Substitutions in a minibinder against a Ligilactobacillus agilis FeS cluster biogenesis protein

The starting design is an 86-residue helical minibinder that lays its second and third helices against an FeS cluster biogenesis domain-containing protein from Ligilactobacillus agilis. Nothing here has been made or assayed, and every structure and binding effect is a computational prediction.

Target sequence: MYLTVTTEAKEKLAPFADFDLLLDYDDGVGPLSKTGSCTLDGGFRIIAVKPGTYAKDYSETLDSDLGPVRYKDYTDMFMDNNMKLQINPVNKLLKLSGNSSGELTASVAIVDATNN

Starting design: SYLRELRIAERVARKIQEELKKAKVSKKRAEKQARAGNAVLRKGKALKKAGISREARRVLRLVRRALRKLIEKNPFLRKFRAVLDQ

Modelled complex:
């Protein structure tokens, strides 16, 4: 699997260059999920954490234009082999799309969890 | 209709999860597939609460696609493909 990240999307994530990035399918499971937080908006977030944090929960690695991005192993079934992070030119929100599924998440939240 | 498709997807997801628990596959693969099945069931529960919307239809399409991937990865689940596609 591979995650392409456009230049504008990289700029949104530039503050986290020295941190680990997680591609998180928020299904209500994991140390960063709130009780009852299983949302309908496609569920993918980008979470920045201190290097190595939550390695047990986010045990798999996805190659990307930002380097390695970690994810929960079973959530690959909600991903495509080729995915893209980009800025929606109309609303300026970060979106995630896949080569087979189309839009995976219309508004990808960037979550700063670097103090956890 | 959306509600019919949601009922079918939920029924298939429950039956697939039951079969994954019984399957004689490696312990590591079985645990991963079971966690995937649980994630599908949780999304189905959220869809039932949310009602009909553009976002709910998109999420249901992704849930159905995830179920098809589970069936494709596990030949003993092939019988559920026709049910899912009704």
């Amino acid at each position: 699997m591979y995650l392409t990240v456009t230049t504008e999307a990289k700029e949104k994530l530039a503050p986290f260059a020295d941190f680990d990035l997680l591609l998180d399918y928020d299904d209500g499971v994991g140390p960063l999920s709130k009780t009852g937080s299983c949302t309908l908006d496609g569920g993918f977030r980008i979470i920045a954490v201190k290097p190595g944090t939550y390695a047990k929960d986010y045990s798999e690695t996805l190659d990307s234009d930002l380097g390695p991005v970690r994810y929960k192993d079973y959530t690959d079934m909600f991903m495509d082999n080729n995915m893209k992070l980009q800025i929606n030119p109309v609303n300026k929100l970060l979106k995630l799309s896949g080569n087979s599924s189309g839009e995976l998440t219309a508004s990808v939240a960037i979550v700063d969890a670097t103090n956890n | 209709s959306y509600l019919r498709e949601l009922r079918i997807a939920e029924r298939v997801a429950r039956k697939i999860q039951e079969e994954l628990k019984k399957a004689k596959v490696s312990k590591k693969r079985a645990e991963k597939q079971a966690r995937a099945g649980n994630a599908v069931l949780r999304k189905g529960k959220a869809l039932k609460k949310a009602g009909i919307s553009r976002e709910a239809r998109r999420v249901l399409r992704l849930v159905r696609r995830a179920l098809r991937k589970l069936i494709e990865k596990n030949p003993f689940l092939r019988k559920f493909r026709a049910v899912l596609d009704q």

Binder helix 2 runs from a short target helix carrying Asp73, Tyr74, Asp76, Met77 and Phe78 across to the target loops around Asp27 and Leu40. Helix 3 also meets the target's Leu40, Met77 and Phe78, and reaches its Asp80, Ser101, Glu103 and Leu104. The binder thus sets many basic side chains against a surface that mixes acidic and hydrophobic groups. Each variant carries one binder substitution and is compared with the baseline, the best design up to that point.

Lys32Phe replaces a helix 2 lysine that lies against the target's Asp73 and Tyr74 and forms a salt bridge with Asp76. The variant outperforms the starting design in silico and becomes the baseline. Phenylalanine keeps the Asp73 and Tyr74 contacts without the bridge, suggesting that a flat ring covering this patch is worth more than an exposed charge pair. Elsewhere, binder Arg35 loses its bridge to Asp73, and binder Lys43 leaves the target's Tyr25 and Cys38 and gains a backbone hydrogen bond to Gly42.

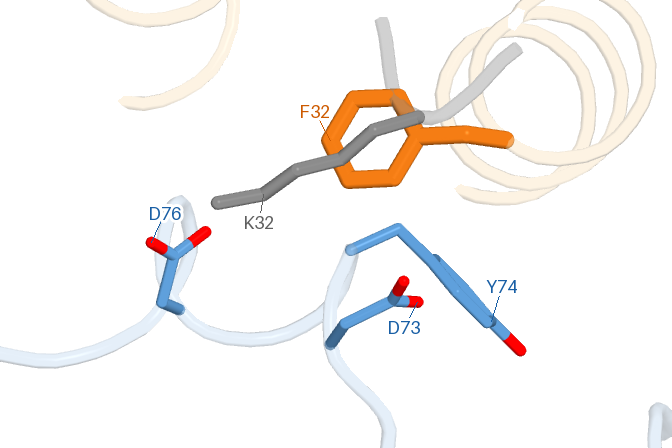
Lys32Phe beside target Asp73, Tyr74 and Asp76, with the old side chain gray, the new one orange and target residues blue. In every panel, a dashed line is a polar contact in that particular model; the description keeps to bonds found in a majority of the models.

One turn along, Arg35Tyr changes a residue that now rests on the target's Val29 and Tyr74. Binding is predicted to be far worse. No reliable docked arrangement emerges, so the cause is uncertain, though a rigid ring may fit poorly where a flexible, positive chain lay.

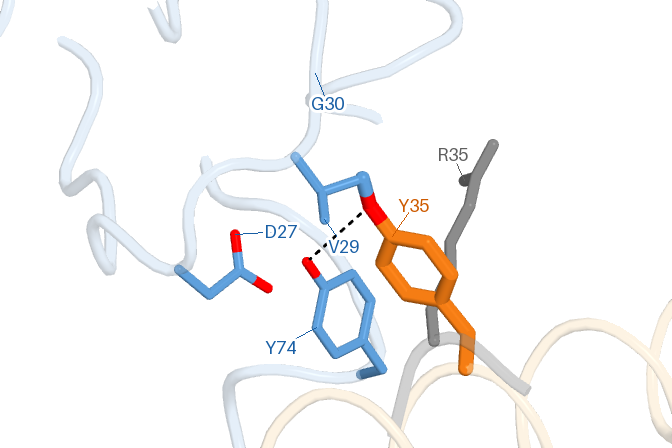
Arg35Tyr with target Asp27, Val29, Gly30 and Tyr74.

Leu47Tyr alters a helix 2 leucine in contact with the target's Leu40. This is predicted to be highly damaging, and the binder cannot be placed with confidence. Tyrosine's extra length and polar tip plausibly disrupt a close fit between two aliphatic side chains.

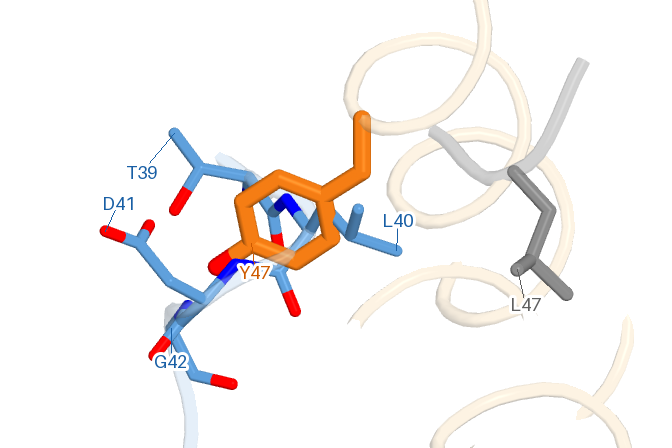
Leu47Tyr, laid onto the earlier design's pose, near target Thr39, Leu40, Asp41 and Gly42.

Ala46Leu enlarges a small helix 2 residue that touches the target's Thr39. The variant underperforms in silico. Leucine reaches Cys38 and Leu40 as well as Thr39, and binder Glu55 picks up target Asp41. The added contact does not explain the decline, although bringing those two acidic residues together could carry a cost.

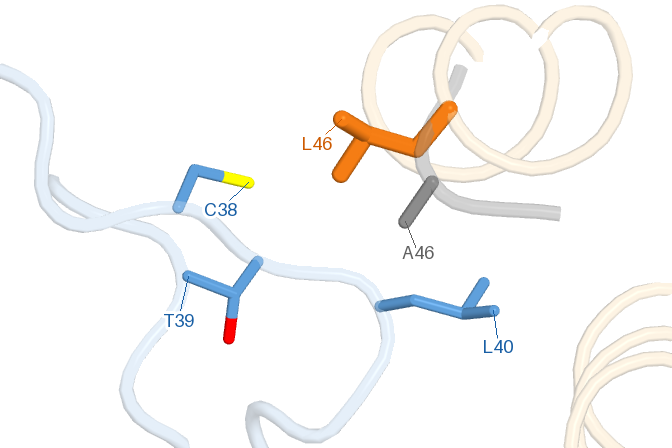
Ala46Leu with target Cys38, Thr39 and Leu40.

Lys43Asn shortens the helix 2 side chain that hydrogen-bonds to the target backbone at Thr39 and Gly42. It is far inferior by the score and yields no dependable pose. Asparagine can donate hydrogen bonds, but probably lacks the reach and charge that lysine brings to this loop's carbonyls.

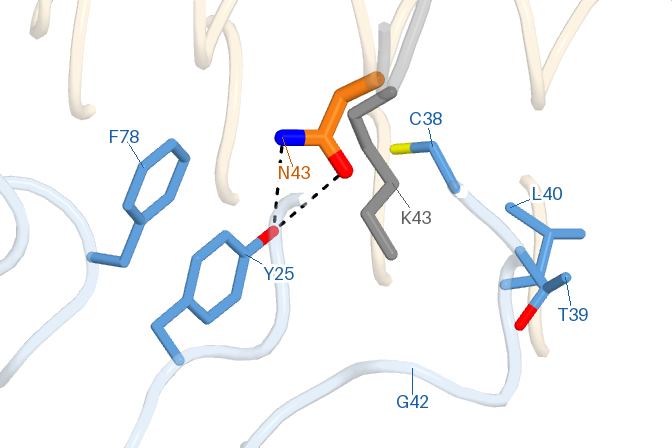
Lys43Asn among target Tyr25, Cys38, Thr39, Leu40, Gly42 and Phe78.

Ala50Gln puts a longer, polar residue where helix 2 meets the target's Leu40. The substitution is predicted to diminish binding sharply. Glutamine still touches Leu40, while binder Lys43 loses its bond to target Gly42 and returns to Tyr25. The larger side chain may nudge the loop out of register.

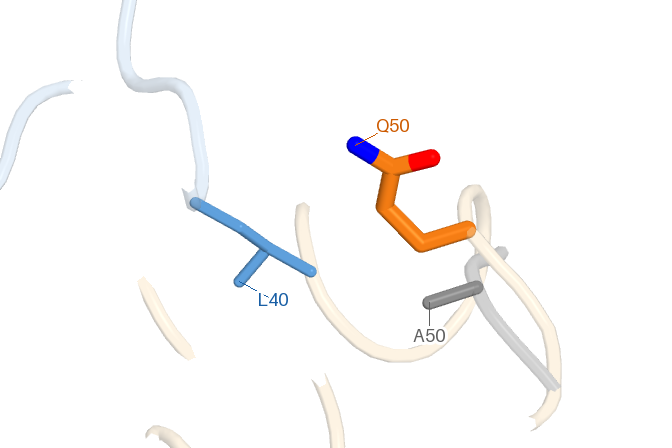
Ala50Gln next to target Leu40.

Arg35Lys keeps the positive charge on the residue lying over the target's Val29 and Tyr74. The change is predicted to be advantageous, and it joins Phe32 in the baseline. Lysine touches the same residues, so the contacts do not account for the gain; a slimmer tip may simply sit more easily there.

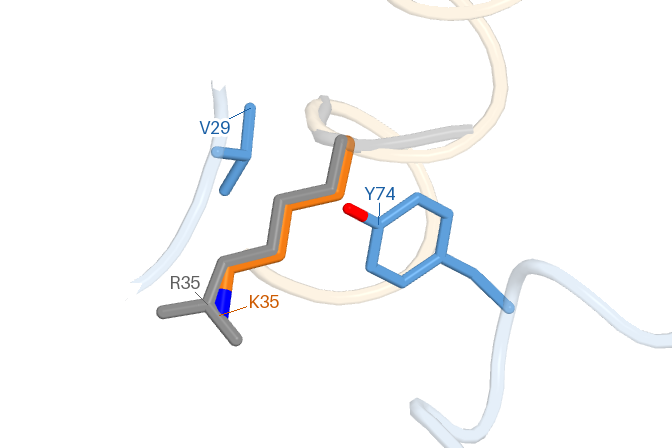
Arg35Lys with target Val29 and Tyr74.

On helix 3, Leu62Asn swaps the partner of the target's Leu104 for a small amide. The variant is predicted to bind much worse, with no convincing placement on the target. A polar group is likely a poor cover for this hydrophobic spot.

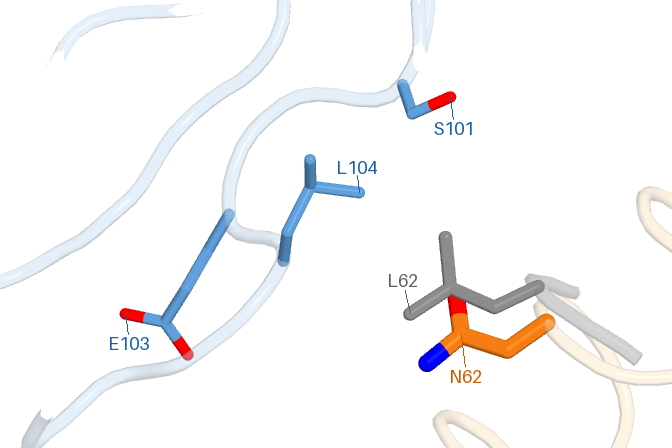
Leu62Asn near target Ser101, Glu103 and Leu104.

Lys43Leu tries a hydrophobic residue in place of the lysine bonded to the backbone of target Thr39 and Gly42. It underperforms severely in silico, and its docking is unresolved. Leucine's side chain cannot form those bonds, which, together with the asparagine result, points to a need for a long, charged donor.

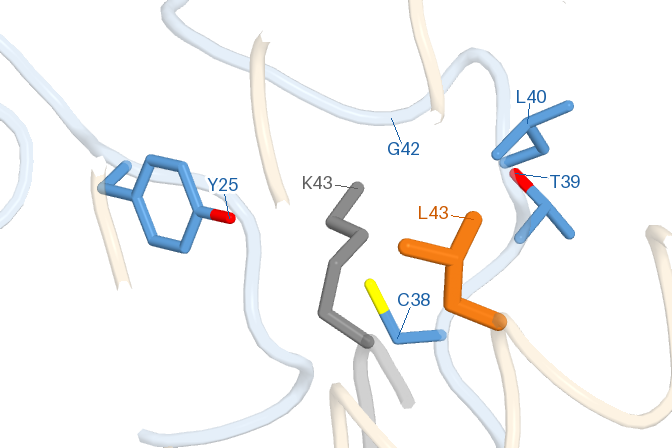
Lys43Leu, laid onto the earlier design's pose, with target Tyr25, Cys38, Thr39, Leu40 and Gly42.

Arg42Met changes a helix 2 arginine that hydrogen-bonds to the backbone of target Asp27 and leans on Cys38. A large loss of binding is predicted. Methionine keeps only the Cys38 contact, while binder Lys35 leaves target Val29 and binder Arg65 loses its bond to Met79. The guanidinium group appears to supply an anchor that a nonpolar chain cannot.

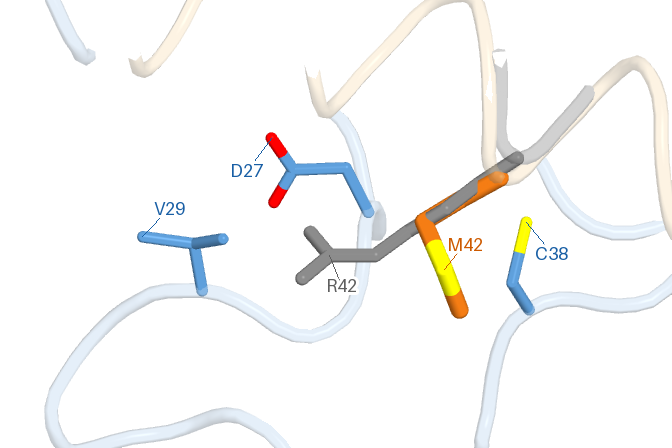
Arg42Met with target Asp27, Val29 and Cys38.

Leu62Tyr sets an aromatic ring at the position facing the target's Leu104. By the score it is greatly inferior, and the model finds no trustworthy binding mode. Since both a smaller and a larger replacement fare badly, the site seems to need leucine's size and nonpolar character.

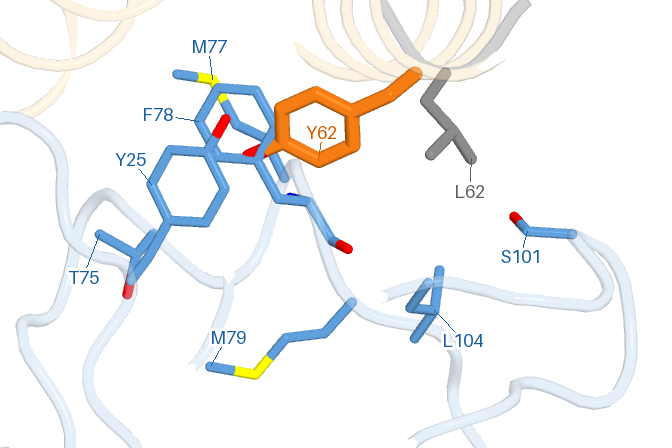
Leu62Tyr, laid onto the earlier design's pose, among target Tyr25, Thr75, Met77, Phe78, Met79, Ser101 and Leu104.

Phe32Lys restores the original residue over the target's Asp73 and Tyr74, this time alongside binder Lys35. The reversal is predicted to be very damaging. Lysine retains those contacts and re-forms the Asp76 salt bridge, but Lys35 slips off target Val29. Binder Lys43 and Leu70 gain contact with Tyr25 and Met77, respectively. The ring is therefore favored in both backgrounds, perhaps because it steadies this end of helix 2.

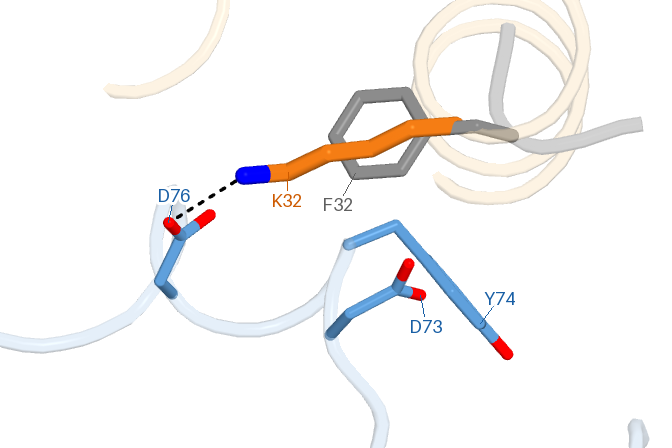
Phe32Lys with target Asp73, Tyr74 and Asp76.

Arg65Ser trims a helix 3 arginine that forms a salt bridge with the target's Asp80 and hydrogen-bonds to Ser101 and the Met79 backbone. The variant is predicted to bind far worse, and its position on the target is uncertain. Serine is presumably too short to span these loops, and it offers Asp80 no charge.

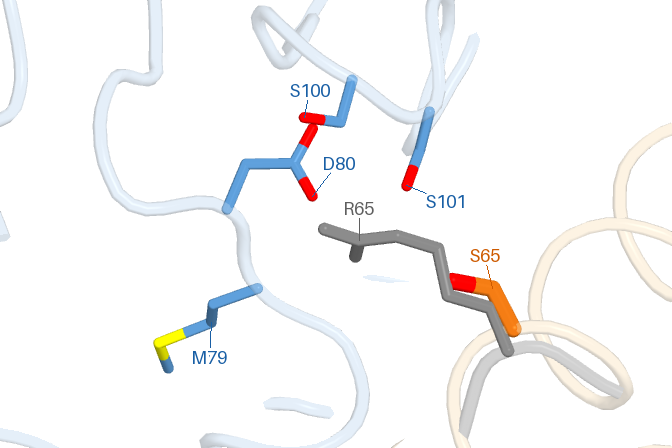
Arg65Ser with target Met79, Asp80, Ser100 and Ser101.

Glu55Trp introduces a large aromatic residue where a helix 3 glutamate touches the target's Leu40. It underperforms by a wide margin in silico. Without a credible pose the reason remains open, but the indole may crowd the space around Leu40.

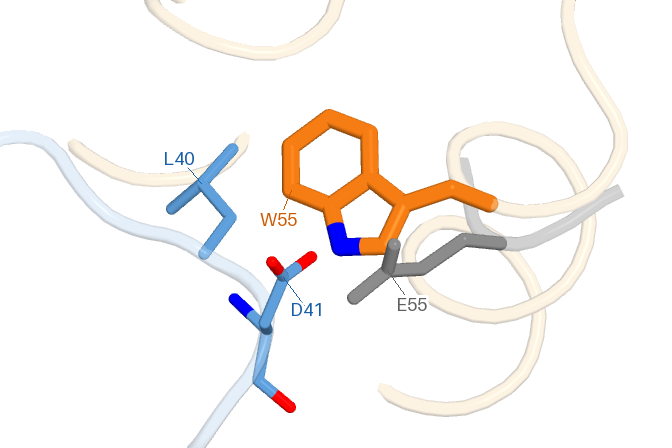
Glu55Trp beside target Leu40 and Asp41.

Ala46Ile places a beta-branched side chain at an alanine that now touches the target's Thr39 and Leu40. This is predicted to boost binding and is carried into the baseline. Isoleucine adds Cys38, while binder Arg42 settles against target Asp27 and Gly36 and gains a hydrogen bond to the Gly36 backbone. Leucine reached the same residues without benefit, so branching near the backbone may be what suits this loop, although leucine was tried before Lys35 was in place.

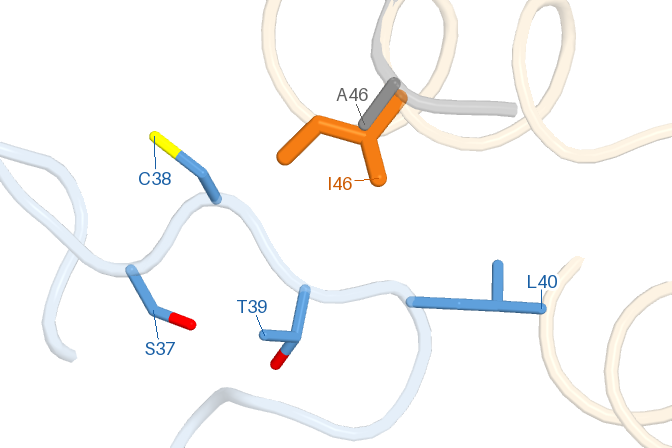
Ala46Ile with target Ser37, Cys38, Thr39 and Leu40.

Lys73Met removes the charge from a helix 3 lysine that forms a salt bridge with the target's Asp76. Predicted binding drops steeply. Methionine makes no lasting contact with the target, and although binder Leu70 gains Met77, binder Arg42 loses its hold on Gly36 and Ser37. This peripheral charge pair may help orient the whole binder.

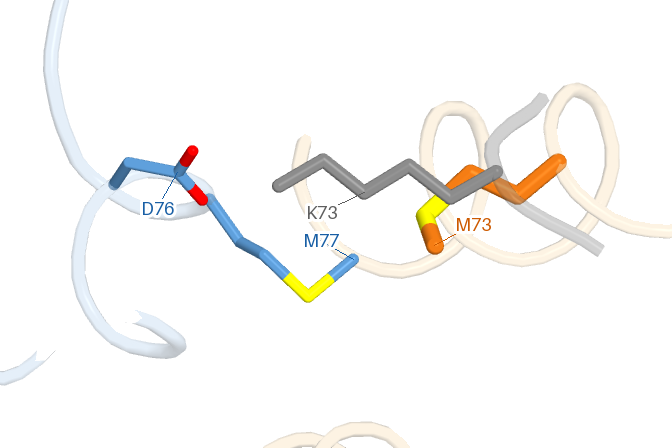
Lys73Met near target Asp76 and Met77.

Ala50Trp puts the bulkiest side chain at the alanine adjoining the target's Leu40. The variant is inferior by the score. Tryptophan keeps Leu40 and adds Thr39, so the contacts give no clear reason. Taken with glutamine, it suggests that this position is best left small.

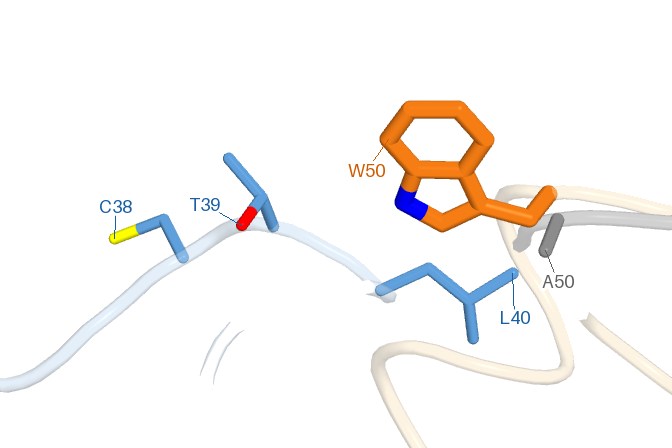
Ala50Trp with target Cys38, Thr39 and Leu40.

Arg65Ser is now tried with Ile46 present, again removing the arginine linked to the target's Met79, Asp80 and Ser101. It is predicted to diminish binding, though less drastically than before. Serine only grazes Ser101, binder Lys69 forms a salt bridge with Asp80, and binder Arg42 lets go of target Gly36 and Ser37. The lysine may compensate in part, but arginine is preferred in both settings.

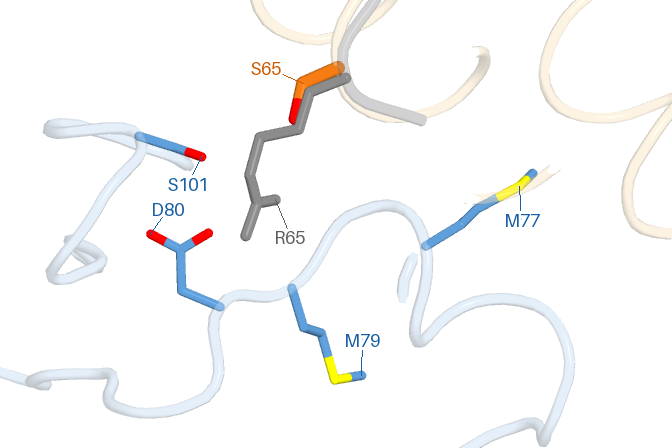
Arg65Ser with target Met77, Met79, Asp80 and Ser101.

Val59Gly deletes a helix 3 side chain that presses against the target's Leu40. The substitution is predicted to be severely damaging. Glycine scarcely reaches Leu40 and Asp41. Binder Glu55 and Arg58 gain contact with Asp41, and Leu70 with Met77, but along helix 2, Lys35, Ala36 and Arg42 lose contact with target Val29, Tyr74 and Asp27, respectively. A cavity beside Leu40 and a more flexible helix probably let the binder shift.

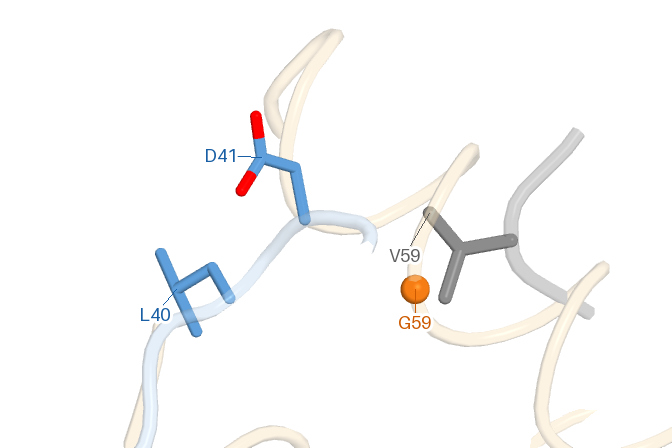
Val59Gly with target Leu40 and Asp41.

The best design overall combines Lys32Phe, Arg35Lys and Ala46Ile. It is predicted to bind far better than the starting design, and its interface is modelled with confidence.

Final design: SYLRELRIAERVARKIQEELKKAKVSKKRAEFQAKAGNAVLRKGKILKKAGISREARRVLRLVRRALRKLIEKNPFLRKFRAVLDQ

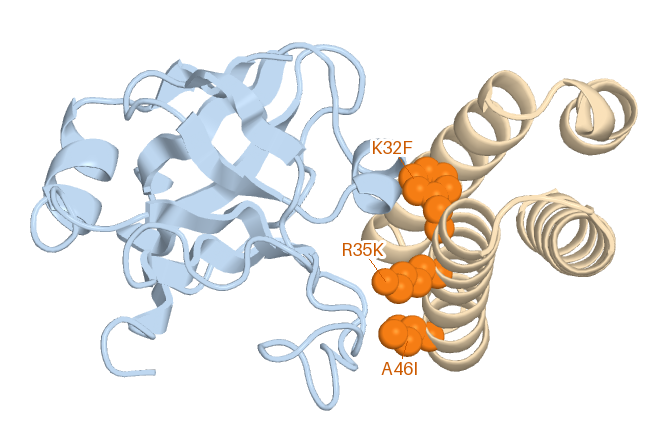
The final complex, with the target pale blue, the binder pale orange and side chains that differ from the start as orange spheres.

The predictions favor a binder that surrounds the target's Leu40 with closely fitted aliphatic residues: isoleucine at binder position 46, leucine at 47, alanine at 50 and valine at 59, with Glu55 at the edge. They also favor Leu62 against target Leu104, and phenylalanine at 32 and lysine at 35 over target Tyr74. Binder Ala36, Ala39, Val40 and Ala66 cover the target's Met77 and Phe78, but were never varied.

Around these patches, the predictions favor long, basic side chains. Binder Arg42 and Lys43 grip the backbone of the target loops, Arg65 ties together target Met79, Asp80 and Ser101, and Lys73 pairs with target Asp76. On this evidence, the changes to avoid are shortening or neutralizing those residues, removing the side chain at 59, putting a polar group at 62, enlarging 50, and placing the large aromatic residues tried at 35, 47, 55 or 62. Additional contact is not enough by itself, since the models appear to reward the right shape and well-anchored hydrogen bonds over bulk.